The target is a bacterial GIY-YIG domain-containing protein.

Target sequence: MHYYVYILKCKDGTLYTGWTNDLEARLTAHREGRGAKYTRGRRPLELVYTEELPSKSEAAKREYQIKRMARRQKELLIDS

Starting minibinder: DFSGLRDIVEHYAGHLRTEKQERTLITILQSKARRLENTKSPRGKRIRAAAIALIAALRKDPLSEEVKRRIQALARLAQ

A model of the two together, with the target as the first chain:
Amino acid sequence: MHYYVYILKCKDGTLYTGWTNDLEARLTAHREGRGAKYTRGRRPLELVYTEELPSKSEAAKREYQIKRMARRQKELLIDS
Amino acid sequence: DFSGLRDIVEHYAGHLRTEKQERTLITILQSKARRLENTKSPRGKRIRAAAIALIAALRKDPLSEEVKRRIQALARLAQ
Repeated sequence: MHYYVYILKCKDGTLYTGWTNDLEARLTAHREGRGAKYTRGRRPLELVYTEELPSKSEAAKREYQIKRMARRQKELLIDS
Repeated sequence: DFSGLRDIVEHYAGHLRTEKQERTLITILQSKARRLENTKSPRGKRIRAAAIALIAALRKDPLSEEVKRRIQALARLAQ
């Protein structure tokens, strides 16, 4: 089982962070407006960051860490 | 529907700089090829074949022009 943290850039320029055990299915859901309330009204979305984690716990922890980052820190992560 | 796969493949077109990024893309492609192993869809068969070819190219040289071409080909198939 593989776990991923990802960042989407929304139409309004804001960033959405999530985690999943099926990245392809999660991205399809976001594109179809079934991914999250926040992203549904902010489509189209661009995938700008992915990271594979060894467990659900590590993915959830990493998602939390990224959500707390200032915008500039997130942009440095995206460009890395 | 392969739009999620297209998003992933297009993301990696600009983000194959580290061994970890290479391994992650290979993992995603291997999973997709496995899910399509018994597909009867002609499009599914083409996507599976393109994923397998991209995996082989990535293992050979992830920074090669072949990898770039195969990423674009797979993205087009996943449209």

All structures and binding changes here are computed predictions, not lab measurements.

If I had to sum up the predicted effect of K32A with R35K, it'd be "far worse". In the starting design, both positions sit on the binder's second helix and form salt bridges, Lys32 with target Glu24 and Arg35 with target Asp22. The variant has no reliable placement on the target. Lysine preserves the charge at position 35 while alanine removes it at 32, so K32A is the likelier culprit, though the two replacements aren't separated here.

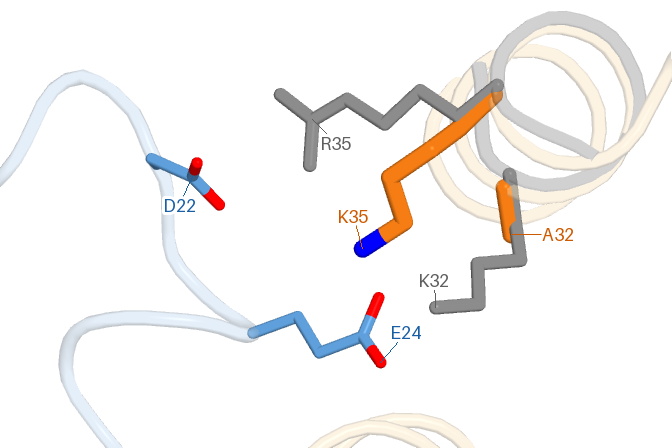
K32A and R35K near target Asp22 and Glu24, with the variant laid onto the earlier pose, old side chains in gray, new ones in orange and target residues in blue. Each close-up shows one of several predicted models, with close polar atoms joined by dashes; some don't hold up in repeat predictions, and the text doesn't count them.

Summary for L5M with K32M: a predicted setback against the starting design. Binder Leu5, on the first helix, and Lys32 both rest against target Glu24. The two methionines still touch that residue, but the salt bridge is gone and the binder sits differently. Methionine has much of lysine's reach and none of its charge, which suggests that contact alone is not enough here.

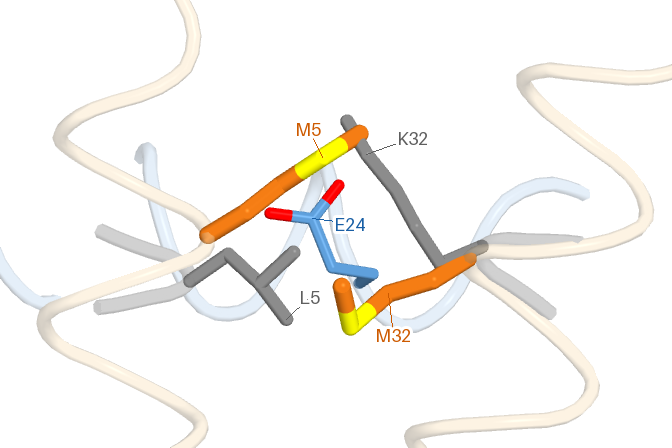
L5M and K32M beside target Glu24, with the old binder laid onto the new pose.

The D7P, I8Y and K32Q variant is also built from the starting design, and it is predicted to be a much weaker binder. Before the change, binder Asp7 pairs with target Arg31, and binder Ile8 nestles against target Leu23, Glu24 and Leu27. Afterward, there is no dependable complex to inspect. Any of the three could be responsible: proline can disrupt the first helix, tyrosine may be too bulky for isoleucine's place, and glutamine offers target Glu24 no charge.

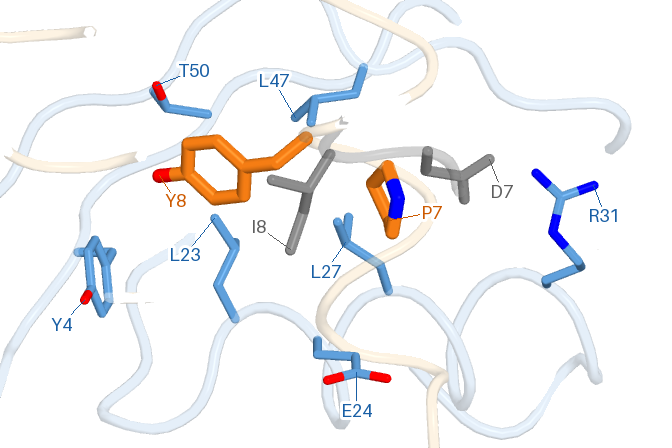
D7P and I8Y laid onto the earlier pose, among target residues including Leu23, Glu24, Leu27 and Arg31.

Adding R6K and K32R to the binder is expected to make binding tighter. Binder Arg6, on the first helix, lies close to the similarly charged target Arg31, whereas Lys6 makes no consistent contact in this variant. Binder Arg32 keeps the salt bridge to target Glu24. Less repulsion could explain the gain, as could arginine's ability to engage both oxygens of a carboxylate. Both replacements carry forward into the new running best, in which binder Lys20 also hydrogen-bonds to the backbone of target Glu52.

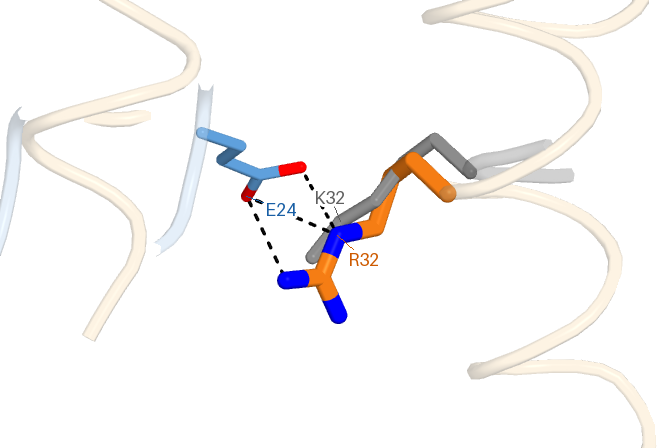
K32R beside target Glu24.

The modelled effect of S3W with I8T on binding is strongly detrimental. Binder Ser3, on the first helix, only grazes target Thr28 and Arg31, while binder Ile8 sits against the target helix bearing Leu23 and Leu27. The variant can't be positioned with any certainty. Threonine, smaller and more polar, is plausibly a poor partner for those leucines, but the large tryptophan may contribute too.

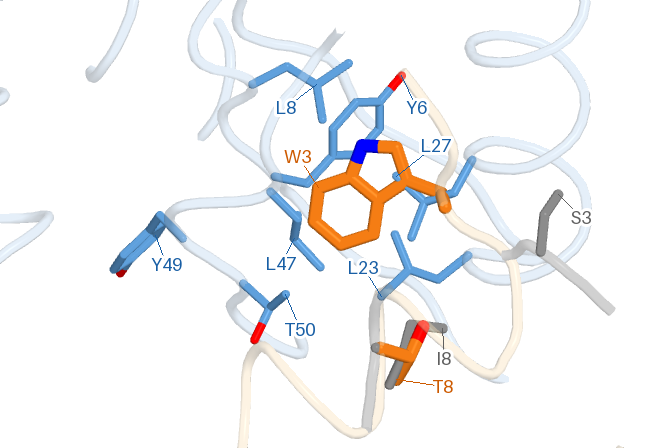
S3W and I8T laid onto the earlier pose, with target residues including Leu23, Leu27, Leu47 and Tyr49.

In a word, the prediction for R17M is worse, and by a wide margin. Position 17 lies in the loop between the binder's first two helices, and neither arginine nor methionine holds a lasting contact with the target in this comparison. The contacts don't explain the loss, and Arg17 stays.

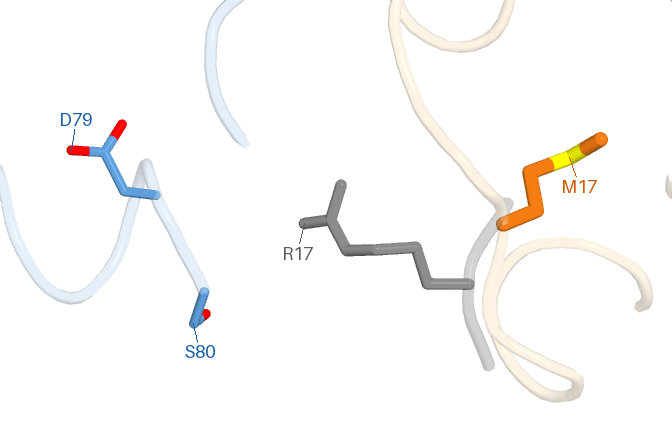
R17M with target Asp79 and Ser80.

Summary for L5V, Y12L and R32A: a large computed setback. In the running best, binder Leu5 leans on target Glu24, binder Arg32 pairs with the same glutamate, and Tyr12 on the binder's first helix hydrogen-bonds to target Thr50. The variant yields no trustworthy arrangement on the target. Valine has less reach, leucine has no hydroxyl and alanine has no charge, so all three interactions may suffer at once.

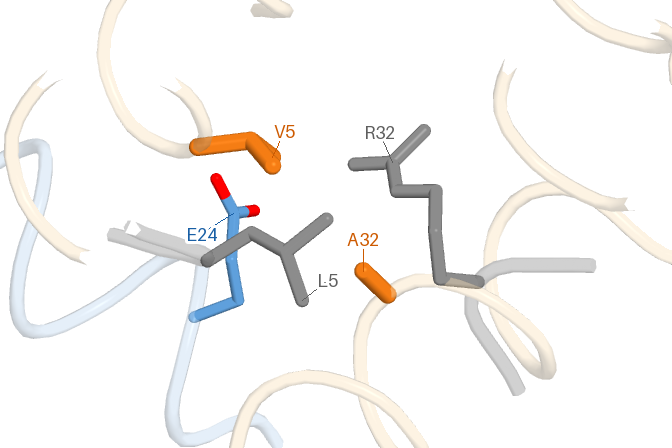
L5V and R32A around target Glu24.

Built from the running best, the D1T and I28M variant is predicted to be the weaker binder by far. Asp1, at the binder's tip, touches target Thr28 and sits near the like charge of target Glu32. Ile28, on the binder's second helix, lies against target Tyr4. Where the variant would sit is uncertain. Removing a repulsion looks harmless on paper, so I suspect the trade of a compact, branched isoleucine for a flexible methionine, but neither replacement is tested alone.

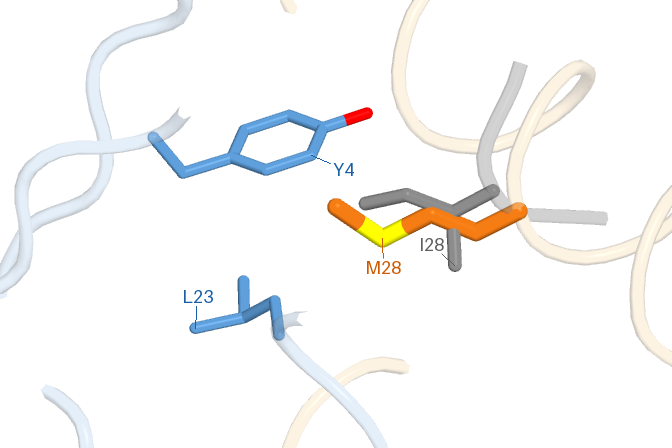
I28M with target Tyr4 and Leu23.

Adding H15R, T27S and R35K is expected to leave binding about the same. In the binder's loop, His15 brushes target Ile78, and Arg15 is just as loosely in touch with target Val48. On the binder's second helix, Thr27 rests against target His2, while Ser27 hydrogen-bonds to target His2 and Tyr4. Binder Lys35 preserves the salt bridge to target Asp22. These changes may each be small or may cancel out, and none is kept from this variant.

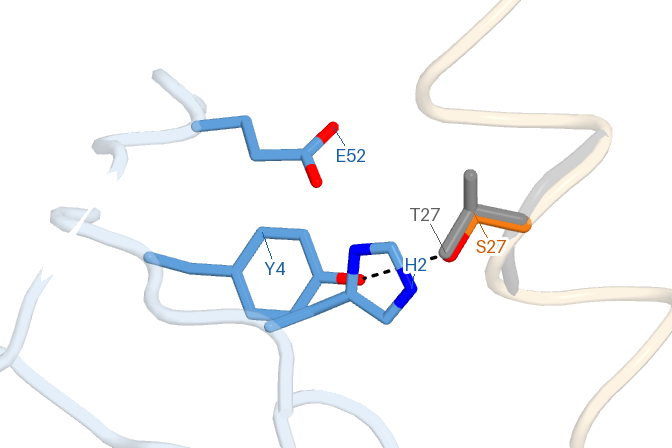
T27S with target His2, Tyr4 and Glu52.

The computed effect of T24F with R32Y is severely detrimental. Binder Thr24, on the second helix, does two jobs, touching target Tyr4 and hydrogen-bonding to target Glu52. Phenylalanine's side chain can't make that bond and needs more room, while tyrosine can't reproduce binder Arg32's salt bridge to target Glu24. Both explanations are inferences, since the variant has no reliable bound structure.

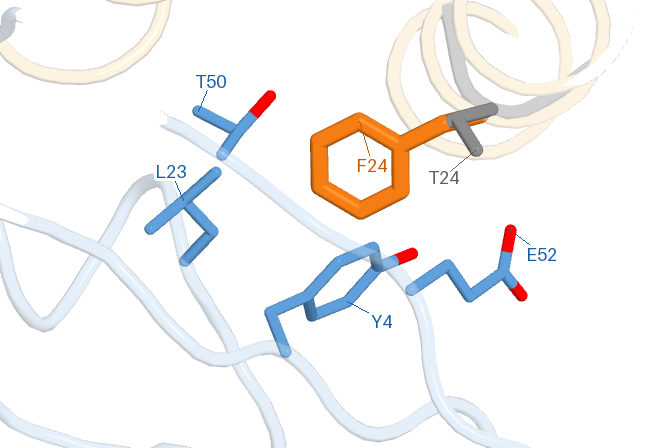
T24F laid onto the earlier pose, with target Tyr4, Leu23, Thr50 and Glu52.

If I had to sum up the prediction for G14K in a word, it'd be better. Gly14, at the end of the binder's first helix, has no regular partner on the target. Lysine reaches out to form a salt bridge with target Glu46, the likely source of the gain. Elsewhere, binder Ser3 picks up a hydrogen bond to target Thr28, and binder Lys20 loses its bond to the backbone of target Glu52. This variant becomes the running best.

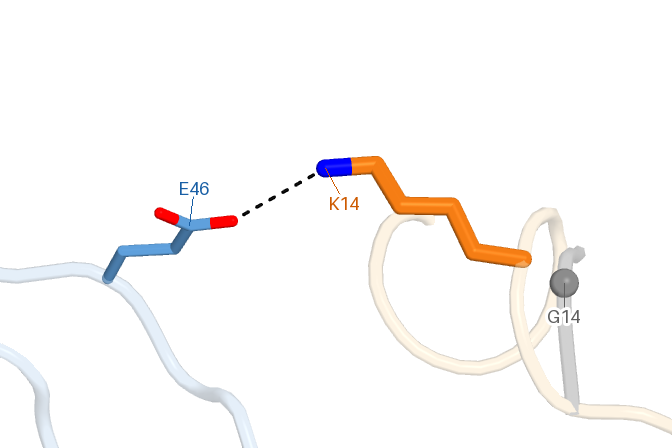
G14K beside target Glu46.

Summary for T27S on its own: a predicted setback. Once again, binder Thr27's packing against target His2 gives way to serine's hydrogen bonds with target His2 and Tyr4. Those same bonds appear in the earlier neutral variant, so they are no guarantee of a gain. Threonine's methyl group may be worth more in this setting, though the contacts don't settle it. The running best is unchanged.

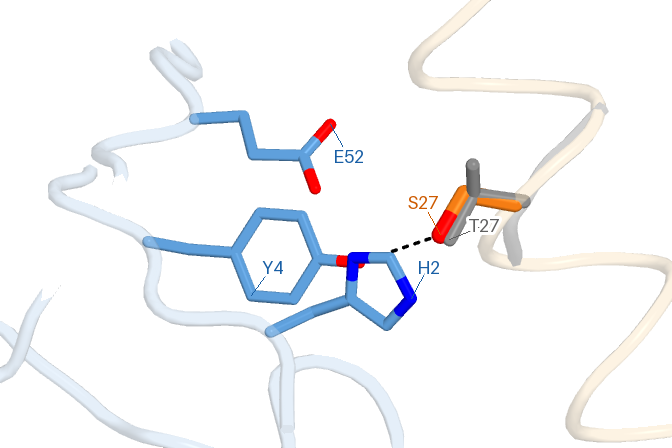
T27S alongside target His2, Tyr4 and Glu52.

The S3D and H11V variant, made from the running best, is modelled as a much weaker binder. His11, on the binder's first helix, lies across a target strand at Leu47, Val48 and Tyr49, and the shorter valine reaches only Leu47. Binder Asp3 still touches target Arg31 but lacks serine's hydrogen bond to target Thr28. Reduced coverage of the strand, the missing bond or both could account for the drop.

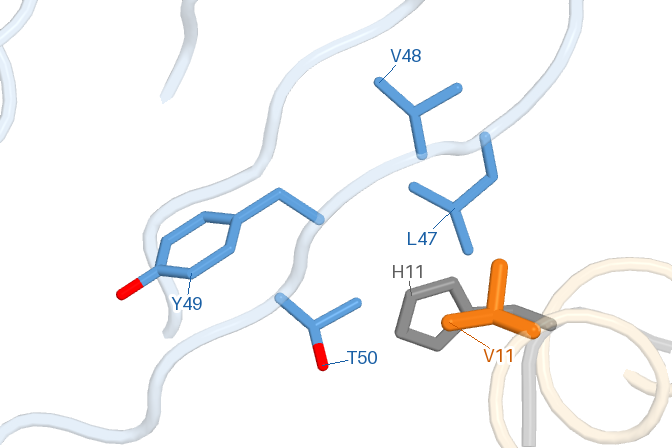
H11V with target Leu47, Val48, Tyr49 and Thr50.

Adding R32A to the binder is expected to make binding far weaker. The salt bridge to target Glu24 disappears, and alanine hardly reaches that residue. Binder Ser3 also loses its hydrogen bond to target Thr28. This variant isolates position 32, and it supports the reading that a long, positive side chain matters here, since every variant with a neutral residue at this position fares worse.

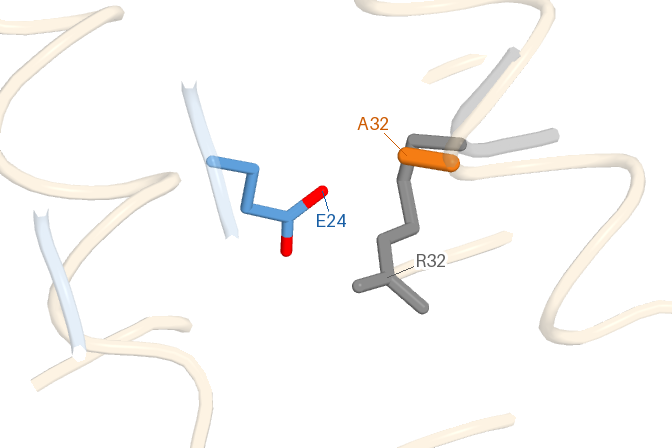
R32A beside target Glu24.

The predicted effect of Y12M, H15Y and R35K is strongly detrimental. Binder Tyr12's hydrogen bond to target Thr50 dwindles to a faint touch from methionine. Binder Tyr15 skims target Val48 and Ile78 just as histidine does, and binder Lys35 keeps the bridge to target Asp22. A hydrogen bond gained between binder His11 and the backbone of target Leu47 doesn't make up the difference. The contacts point toward Y12M without proving it.

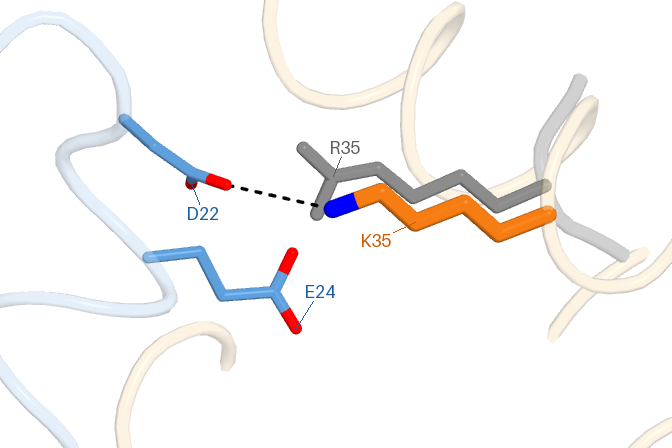
R35K with target Asp22 and Glu24.

In a word, the prediction for E22A, T27S and R35K together is better. On the binder's second helix, position 22 has no persistent target contact as either glutamate or alanine. Binder Ser27 trades threonine's packing for hydrogen bonds to target His2, Tyr4 and now Glu52 as well, while binder Lys35 maintains the bridge to target Asp22.

Other contacts shift too. The binder's loop engages target Asp79, with His15 resting against it and Arg17 bonding to its backbone. Binder His11 gains a hydrogen bond to the backbone of target Leu47 but leaves target Tyr49, and binder Thr24 gives up its bond to target Glu52. Since T27S alone is unfavorable, the gain seems to depend on one or both of its companions, and no single replacement can take the credit. All three are kept.

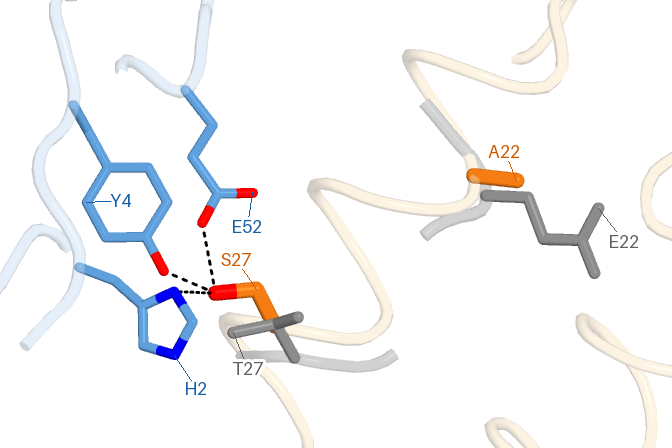
T27S and E22A with target His2, Tyr4 and Glu52.

That variant is the best overall. It carries R6K, G14K, E22A, T27S, K32R and R35K, its interface is modelled with confidence, and it is predicted to bind far better than the starting design.

Final sequence: DFSGLKDIVEHYAKHLRTEKQARTLISILQSRARKLENTKSPRGKRIRAAAIALIAALRKDPLSEEVKRRIQALARLAQ

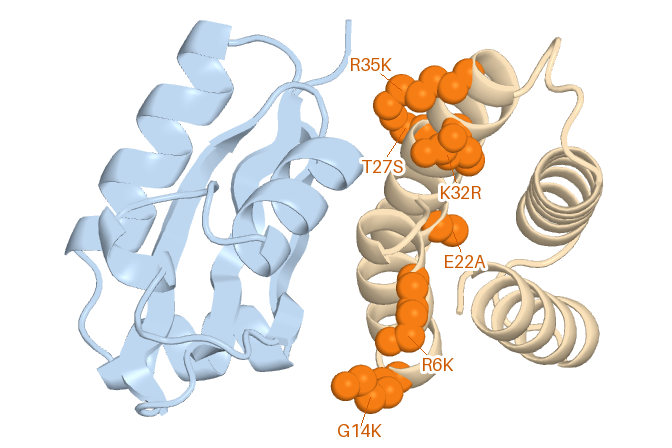
The whole final complex, with the target in pale blue, the binder in pale orange and the side chains that differ from the start as orange spheres.

Against this target, the predictions favor positive side chains facing its acidic residues. The clearest cases are binder position 32 opposite target Glu24, where the best design uses arginine, and lysine at 14 opposite target Glu46. Either arginine or lysine at 35 pairs with target Asp22. In the final complex, binder Lys20 also pairs with target Glu51, and binder Asp7 meets target Arg31 with the charges reversed.

Along the binder's first helix, the favored designs keep hydrophobic Leu5 and Ile8 against the target helix around Glu24, His11 across target Leu47 and Val48, and Tyr12 bonded to target Thr50. Small residues at binder positions 3 and 4 hydrogen-bond to target Thr28. On the second helix, they keep Ile28 against target Tyr4 and small hydroxyl-bearing residues at 24 and 27 near target His2, Tyr4 and Glu52. Most of these preferences rest on combined replacements or on contacts alone, so they are less certain.

The predictions argue against neutralizing binder position 32, swapping the loop's Arg17 for methionine, or making T27S by itself. More tentatively, they disfavor proline at 7, polar or bulky residues at 8, a shorter side chain at 11, loss of the hydrogen-bonding tyrosine at 12, an aromatic ring at 24 and methionine at 28.